# Questions at the Surface of a Winged Helix Protein

Q: What is the target?

A: It is an ArnR1-like winged helix-turn-helix domain-containing protein from Lentisphaera, and the sequence shown may be one domain of it. Winged helix folds are best known for binding DNA.

Target sequence: MNDELYRQQIEGLDYQHFLVLYWTMVAEDKREGYNITNVFDDLKLSGVTRTKQSAVSYVETLKYLQFIELREQRNRKSLYLTEHGAKALMRLGEKFDILKSNYLETVK

Q: What does the binder face?

A: The site has a greasy helix face (Y15, F18, L19, Y22, W23), a neighboring stretch with an acid and a turn (D42, L45, S46, G47, V48), and a far edge running from F96 to Y103.

Q: What is the starting binder?

A: It is a nanobody, numbered sequentially along its chain. Its F33, I97 and L98 lie on the greasy helix, its K100 pairs with target D42, and its W95 rests on target L45.

Starting sequence: EVQLVESGGGLVQAGGSLRLSCVASGITANVDFMAWYRQPPGNERDWVATILGGVTKYADSVKGRFTVSRDNAKNTLYLQMNSLEPEDTATYYCWDILLKIWGQGTLVTVSS

Predicted structure:
Amino acid sequence: MNDELYRQQIEGLDYQHFLVLYWTMVAEDKREGYNITNVFDDLKLSGVTRTKQSAVSYVETLKYLQFIELREQRNRKSLYLTEHGAKALMRLGEKFDILKSNYLETVK
Amino acid sequence: EVQLVESGGGLVQAGGSLRLSCVASGITANVDFMAWYRQPPGNERDWVATILGGVTKYADSVKGRFTVSRDNAKNTLYLQMNSLEPEDTATYYCWDILLKIWGQGTLVTVSS
Repeated sequence: MNDELYRQQIEGLDYQHFLVLYWTMVAEDKREGYNITNVFDDLKLSGVTRTKQSAVSYVETLKYLQFIELREQRNRKSLYLTEHGAKALMRLGEKFDILKSNYLETVK
Repeated sequence: EVQLVESGGGLVQAGGSLRLSCVASGITANVDFMAWYRQPPGNERDWVATILGGVTKYADSVKGRFTVSRDNAKNTLYLQMNSLEPEDTATYYCWDILLKIWGQGTLVTVSS
């Protein structure tokens, strides 16, 4: 039951959500803050979106699903993966066939 | 370490074609999440094209003229540039979207 709902949540996500989760994981591993402005800058630089509203929408979706949370860090709110979010990232990596690449191994 | 090295730049007449290559070396296994940028002389880097697995996107200024492709066996990303115009003159860079690293760049000059 829970596994089927979780699978449906993952299947509703796309490259944009994967990128946000991935970059959040990378920032946590490097002990760096990662906020909504960073998400927007990275998505824009990657050619994924031109608007901050889209970046906010992707982050709000992930927050609503409880895959990420926002925490106060030096007067700014930063994104962090939840346990569910870390599992979602791994399953999205499988969906996009990324686990066969060095990308996830480069970032523990 | 992961390194990106662009090549294939040069001087070409307007209307001509070039194919740029971006070779990824190091611990990366493929070139699935990549972008091409260009920096005209004296200007900022402009987005040209993106590949996200099986999906490609292009800047309006290059749609129909430029095509991104890849060869994962060689860890190489390509940019096929056709119908080149003087406005395409720039240093072209590849960008690894996941690792957020740039290549060194390759210069393309399009003469009138």

Q: How are variants judged?

A: Structures and outcomes are both computed: a model generates each interface, and binding effects are predicted by scoring it, with nothing measured. Each variant carries two substitutions on the parent sequence, the best design so far, so the pair shares any credit or blame.

## 1. T28N and V55F

Q: In CDR1, T28 only grazes target N102 and Y103; in CDR2, V55 only grazes Y15. What happens with asparagine at 28 and phenylalanine at 55?

A: The variant is predicted to stabilize the complex and becomes the parent sequence. N28 now rests against N102 and Y103 and hydrogen-bonds to T106, while F55 lies on Y15. K57 loses its hydrogen bond to the backbone of V48. A likely reason is that a flat aromatic ring covers Y15 better than small valine.

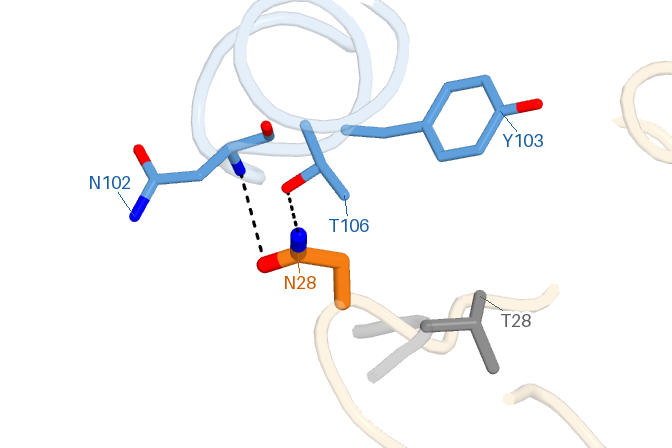
Close-up of T28N, with the old side chain in gray, the new one in orange and target residues N102, Y103 and T106 in blue. Throughout, dashed lines are the polar contacts of just the one model drawn; the text follows the consensus of the predictions, so the two can differ.

## 2. V31T and L52M

Q: V31, in CDR1, has no lasting target contact. L52, in CDR2, covers Y15 and V48, and its backbone hydrogen-bonds to Y15. What do threonine and methionine do there?

A: This variant comes out ahead in the prediction and is carried forward. T31 still makes no lasting contact, and M52 keeps Y15 and V48 but not the backbone bond. Nearby, T50 and F55 now reach V48, and the L98 backbone bonds to W23. Perhaps methionine's flexible chain lets its neighbors settle, though the contacts do not prove it.

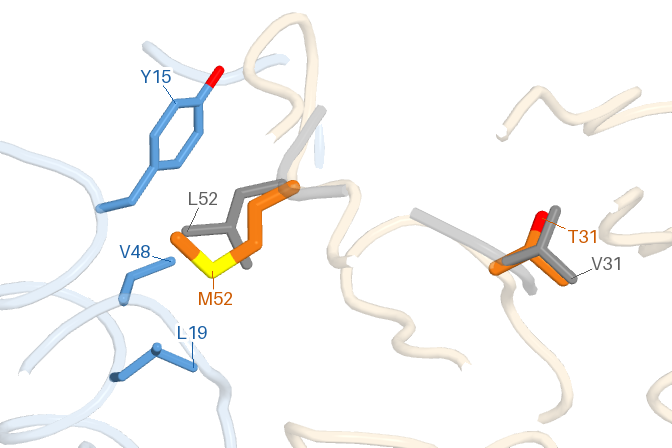
Close-up of V31T and L52M, with target residues Y15, L19 and V48.

## 3. N28R and I97V

Q: N28 now sits against Y103, and I97, in CDR3, nestles among L19, W23 and S46. Can arginine and valine replace them?

A: The variant scores far below the parent sequence in the prediction, so the parent stays. The model gives no reliable placement for either new residue, leaving no contacts to read. Valine is a carbon shorter than isoleucine and may fill the greasy spot less well; arginine's share of the loss is unknown.

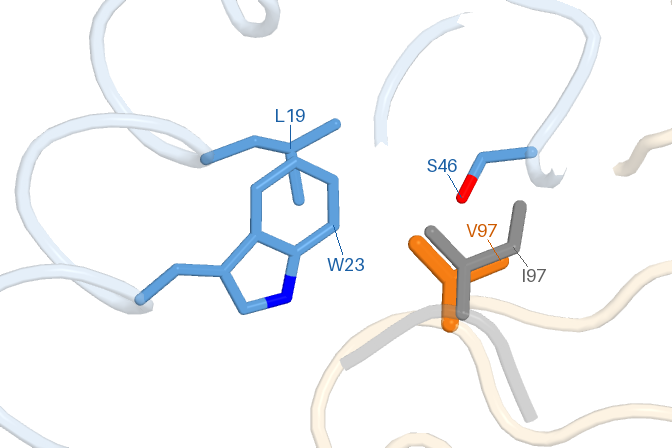
Close-up of I97V, with target residues L19, W23 and S46.

## 4. N28D and L98N

Q: N28 touches Y103. L98, in CDR3, lies against L19, Y22 and Y103, with a backbone hydrogen bond to W23. What if they become aspartate and asparagine?

A: A large predicted destabilization follows, and the parent sequence is kept. The interface is not modelled with confidence, so new contacts cannot be described. Polar asparagine is probably a poor match for the greasy surroundings of position 98.

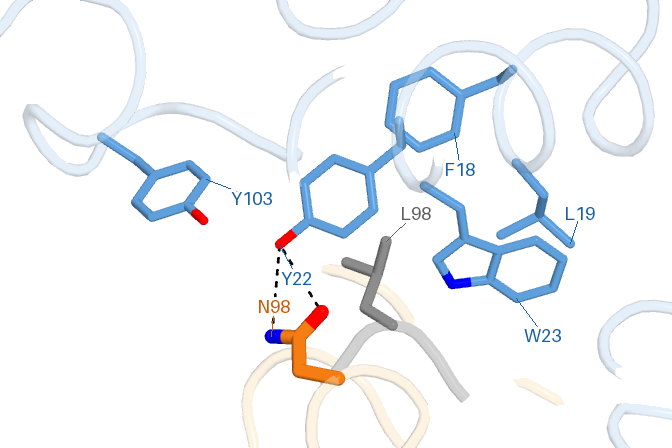
Close-up of L98N, with target residues F18, L19, Y22, W23 and Y103.

## 5. K57R and K100A

Q: K57, in CDR2, brushes G47 and V48, while K100, in CDR3, rests on D42 and forms a salt bridge with it. What do arginine and alanine change?

A: The variant falls far behind in the prediction, and the parent sequence remains. R57 touches the same two residues just as lightly, but A100 has no lasting contact. New contacts appear elsewhere, including a salt bridge from binder D60 to target R50, yet N28, T50 and W95 each lose one. Alanine's lack of charge opposite D42 is the likeliest weakness.

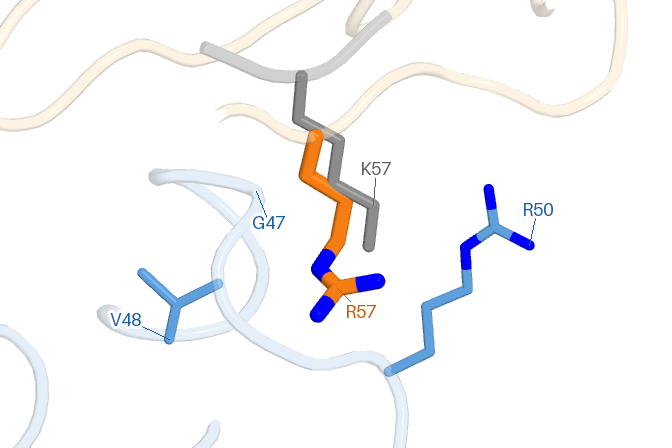
Close-up of K57R, with target residues G47, V48 and R50.

## 6. F33D and M52L

Q: F33, in CDR1, is surrounded by Y15, F18, L19 and I98; M52 covers Y15 and V48. How do aspartate at 33 and a return to leucine at 52 fare?

A: They are predicted to destabilize the complex strongly, so neither is adopted. No trustworthy interface emerges from the model. A negative charge among four largely greasy side chains is a plausible cause, but leucine's part cannot be separated.

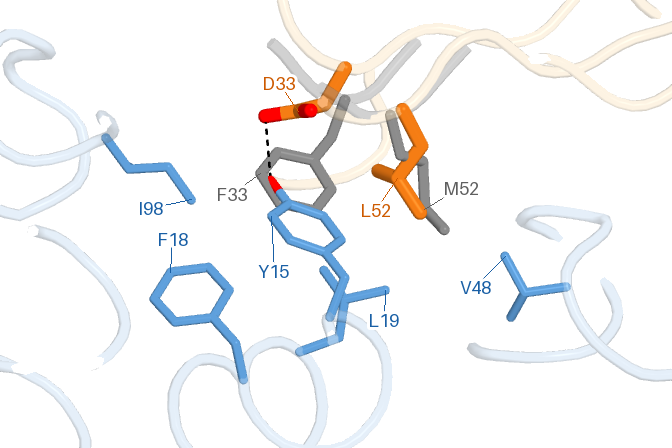
Close-up of F33D and M52L, with target residues Y15, F18, L19, V48 and I98.

## 7. D32Y and G54D

Q: D32, in CDR1, skims I98, and G54, in CDR2, skims Y15. What do tyrosine and aspartate bring?

A: The variant scores above the parent sequence in the prediction and replaces it. The Y32 side chain hydrogen-bonds to the backbone of F96 and lies on F96 and I98. D54 bonds to Y15 through its own backbone, so its side chain has no demonstrated role. Tyrosine probably suits this edge because it is both aromatic and able to hydrogen-bond.

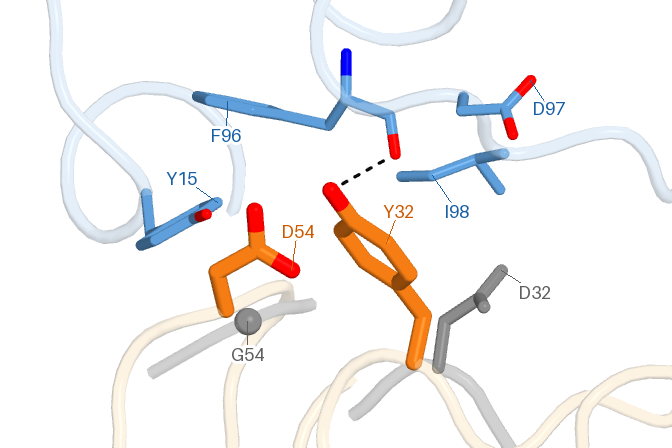
Close-up of D32Y and G54D, with target residues Y15, F96, D97 and I98.

## 8. Y32S and F55W

Q: Y32 holds F96 and I98, and F55 covers Y15 and V48. What happens with serine and tryptophan?

A: The variant comes out far behind in the prediction and is dropped. S32 merely grazes I98, and W55 keeps Y15 but not V48. N28 gains T106, while T50 and K57 let go of V48. Serine is likely too small to replace tyrosine's contacts, and the larger ring at 55 brings no visible gain.

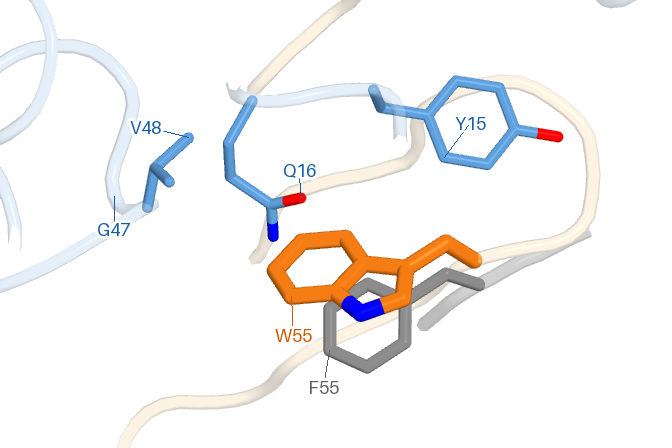
Close-up of F55W, with target residues Y15, Q16, G47 and V48.

## 9. W95K and L99M

Q: W95, in CDR3, rests on L45, and its neighbor L99 lightly meets Y22. Can lysine and methionine take over?

A: Predicted binding drops sharply, and the parent sequence stands. Neither new residue is placed reliably. Lysine gives up tryptophan's broad aromatic surface beside greasy L45, a probable cost; the effect of M99 is unknown.

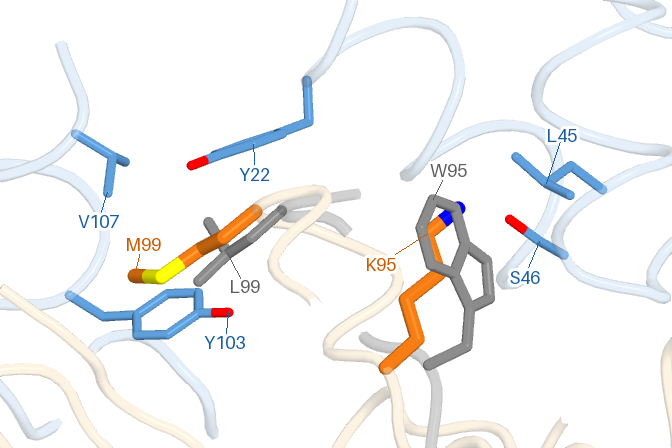
Close-up of W95K and L99M, with target residues Y22, L45, S46, Y103 and V107.

## 10. N30S and L98I

Q: N30, in CDR1, just reaches K100 of the target. L98 lies on L19 and Y22 and keeps its backbone bond to W23. What do serine and isoleucine do?

A: The variant scores below the parent sequence in the prediction and is not kept. Yet S30 now touches Y103, and I98 keeps the old contacts while adding F18 and Y103. The contacts do not explain the loss; a longer contact list need not mean a better score.

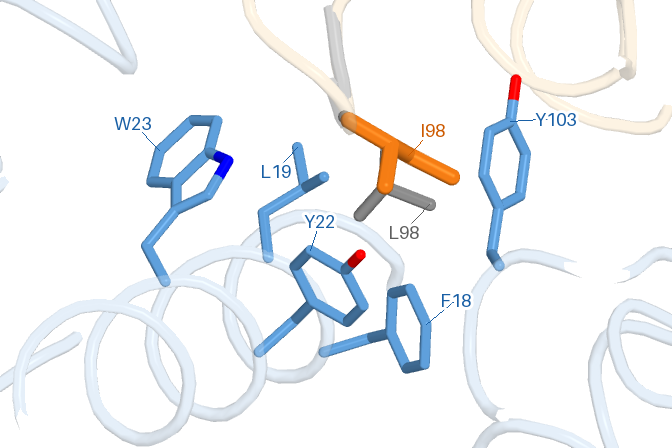
Close-up of L98I, with target residues F18, L19, Y22, W23 and Y103.

## 11. A29Q and M52Y

Q: A29, in CDR1, lightly meets target K100. M52 covers Y15 and V48, now with a backbone hydrogen bond to Y15. What if they become glutamine and tyrosine?

A: The complex is predicted to be much less stable, so the parent sequence continues. Q29 hydrogen-bonds to Y103, and Y52 still covers Y15 and V48, but the backbone bond at 52 disappears and F55 leaves V48. Tyrosine's rigid bulk may disturb this crowded patch.

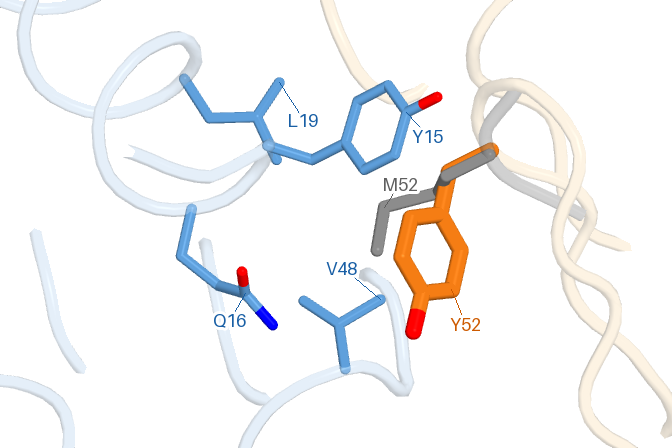
Close-up of M52Y, with target residues Y15, Q16, L19 and V48.

## 12. N30R and I97L

Q: N30 has only a faint contact with target K100, while I97 fills the space by L19, W23 and S46. Do arginine and leucine improve on them?

A: No; the variant lands far below the parent sequence in the prediction. R30 hydrogen-bonds to target S101 and lies on Y103. L97 stays on S46 and gains a backbone bond to W23, but its packing against L19 and W23 is gone. N28 and T50 also lose contacts. Leucine has isoleucine's size but a different shape, which may fit less well.

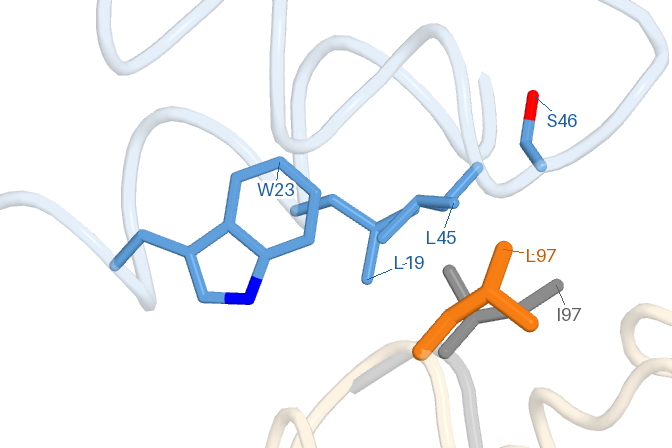
Close-up of I97L, with target residues L19, W23, L45 and S46.

## 13. Y32L and L98D

Q: Y32 bonds to the F96 backbone and covers F96 and I98; L98 lies on L19 and Y22. How do leucine and aspartate compare?

A: The variant is far behind in the prediction, and the parent sequence is retained. The model offers no dependable interface. Aspartate would put a charge on a greasy surface, the simplest explanation, though L32 may contribute.

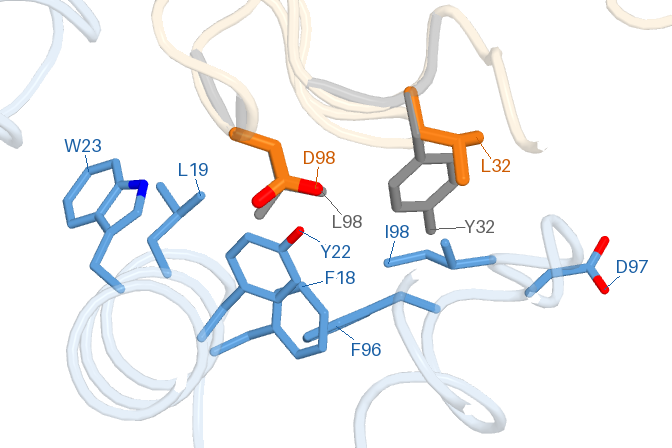
Close-up of Y32L and L98D, laid onto the earlier design's pose, with target residues F18, L19, Y22, W23, F96, D97 and I98.

## 14. A29S and L99Q

Q: A29 and L99 are both peripheral, lightly meeting K100 and Y22 of the target. Do serine and glutamine help?

A: The pair is predicted to destabilize the complex, and the parent sequence stays. S29 has no lasting contact, while Q99 rests on Y103. The backbone bond to W23 passes from L98 to I97. These changes give no clear reason for the loss.

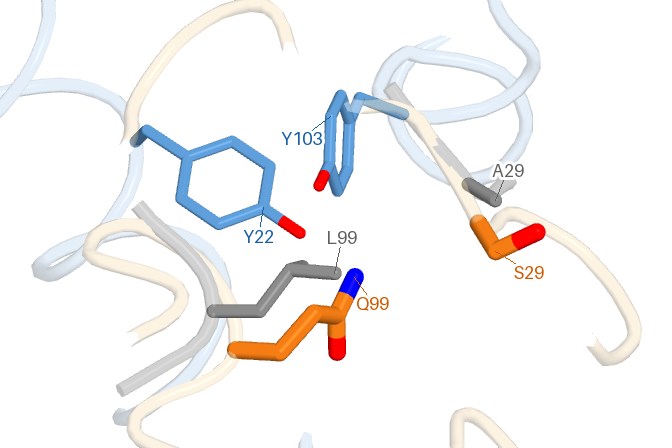
Close-up of A29S and L99Q, with target residues Y22 and Y103.

## 15. Y32L and K100Q

Q: Y32 anchors to F96 and I98, and K100 pairs with D42. What remains with leucine and glutamine?

A: The variant comes out behind in the prediction and goes no further. L32 keeps I98 but loses F96, including the hydrogen bond. Q100 hydrogen-bonds to D42 without a salt bridge. Neutral glutamine probably answers the acid less fully than charged lysine.

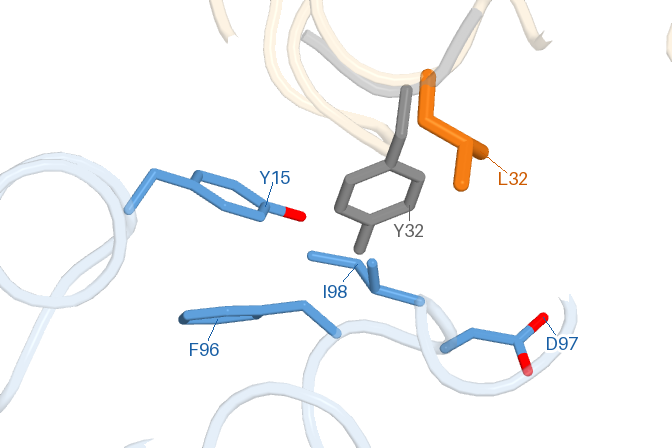
Close-up of Y32L, with target residues Y15, F96, D97 and I98.

## 16. Y32H and G53L

Q: Y32 holds F96 and I98, while G53, in CDR2, brushes Y15. What do histidine and leucine offer?

A: The variant scores far below the parent sequence in the prediction, which therefore stays. H32 only skims F96, D97 and I98. L53 does cover Y15 and F96, but F33 loses Y15, and T50 and F55 lose V48. The added leucine may crowd out neighboring contacts.

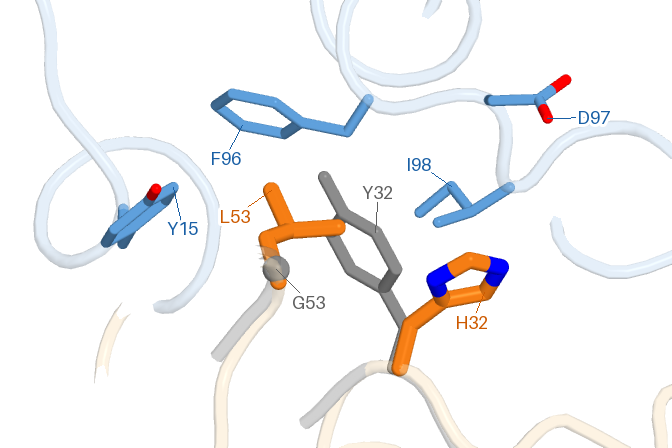
Close-up of Y32H and G53L, with target residues Y15, F96, D97 and I98.

## 17. Y32F and M52I

Q: Y32 hydrogen-bonds to the F96 backbone, and M52 covers Y15 and V48. What if they become phenylalanine and isoleucine?

A: Predicted binding is weaker, and the parent sequence holds. F32 has no lasting contact, and I52 keeps only Y15. T31 now bonds to the F96 backbone, and G26 and I27 gain contacts, but N28 and F33 lose some. Phenylalanine lacks tyrosine's hydroxyl, which may be what secures position 32.

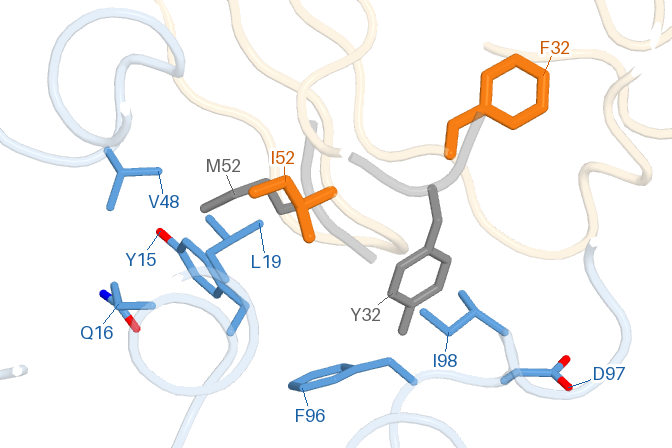
Close-up of Y32F and M52I, with target residues Y15, Q16, L19, V48, F96, D97 and I98.

## 18. N28T and M52F

Q: N28 rests on N102 and hydrogen-bonds to it; M52 covers Y15 and V48. What do threonine and phenylalanine do?

A: The variant falls below the parent sequence in the prediction and is set aside. T28 moves to E105 and T106, giving up N102. F52 touches Y15, Q16, L19 and V48, but its backbone bond to Y15 is lost. The wider packing makes the result hard to explain; the lost hydrogen bonds are one possibility.

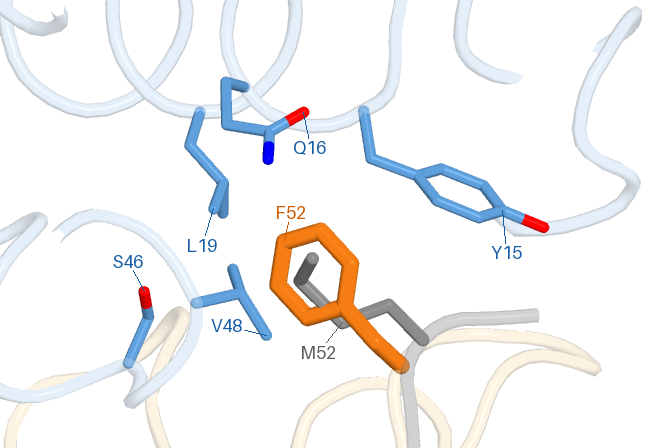
Close-up of M52F, with target residues Y15, Q16, L19, S46 and V48.

## 19. I97L and L99V

Q: I97 sits among L19, W23 and S46, with L99 lightly touching Y22. Does leucine beside valine work?

A: The variant is predicted to destabilize the complex, so the parent sequence is unchanged. L97 again keeps S46, gains a backbone bond to W23 and loses its packing on L19 and W23. V99 has no lasting contact, and T50 leaves V48. The poorer greasy contact at 97 is a likely factor.

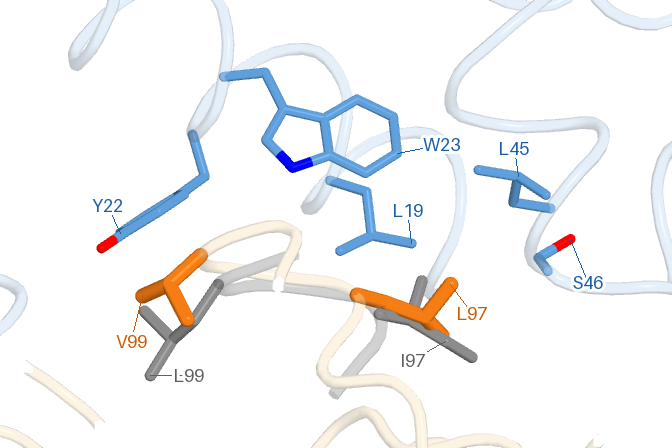
Close-up of I97L and L99V, with target residues L19, Y22, W23, L45 and S46.

## The overall best

Q: Which design finishes first?

A: The variant from trial 7 does, carrying T28N, V31T, D32Y, L52M, G54D and V55F. It scores far above the starting design in the prediction, with a confidently modelled interface. Whether it really binds is unknown.

Final sequence: EVQLVESGGGLVQAGGSLRLSCVASGINANTYFMAWYRQPPGNERDWVATIMGDFTKYADSVKGRFTVSRDNAKNTLYLQMNSLEPEDTATYYCWDILLKIWGQGTLVTVSS

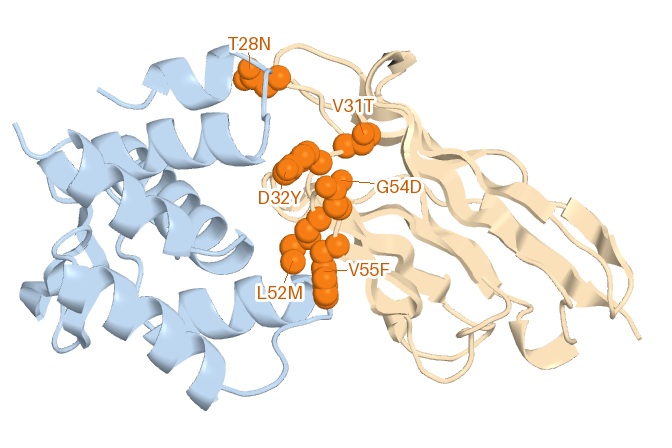
The whole final complex, with the target in pale blue, the binder in pale orange and the side chains that differ from the start as orange spheres.

## What this target wants from a binder

Q: Which positions carry the interface, and what does each need?

A: The predictions favor a greasy core: F33, I97 and L98 against the helix from Y15 to W23, with W95 on L45. Polar or charged replacements at 33, 95 and 98 come with large predicted losses, and even the close relatives valine and leucine at 97, or isoleucine at 98, fall behind. At 100, a positive charge facing D42 looks best, since both alanine and glutamine trail lysine.

At 32, tyrosine is favored beside F96 and I98; serine, leucine, histidine and phenylalanine all lose its hydrogen bond and score lower. At 52, methionine is favored over leucine, isoleucine, tyrosine and phenylalanine. Phenylalanine at 55 suits Y15 and V48, while asparagine at 28 suits the N102 edge.

Q: What should a designer avoid, and how firmly?

A: Avoid charge in the greasy core, loss of charge opposite D42, and extra bulk around Y15 and V48 added only to gain contacts. Every variant pairs two substitutions, so these lessons are firmest where several pairs agree, as at 32, 52, 97 and 98. They are more tentative at 28, 33, 55 and 95, and the separate effects of T31 and D54 remain unknown.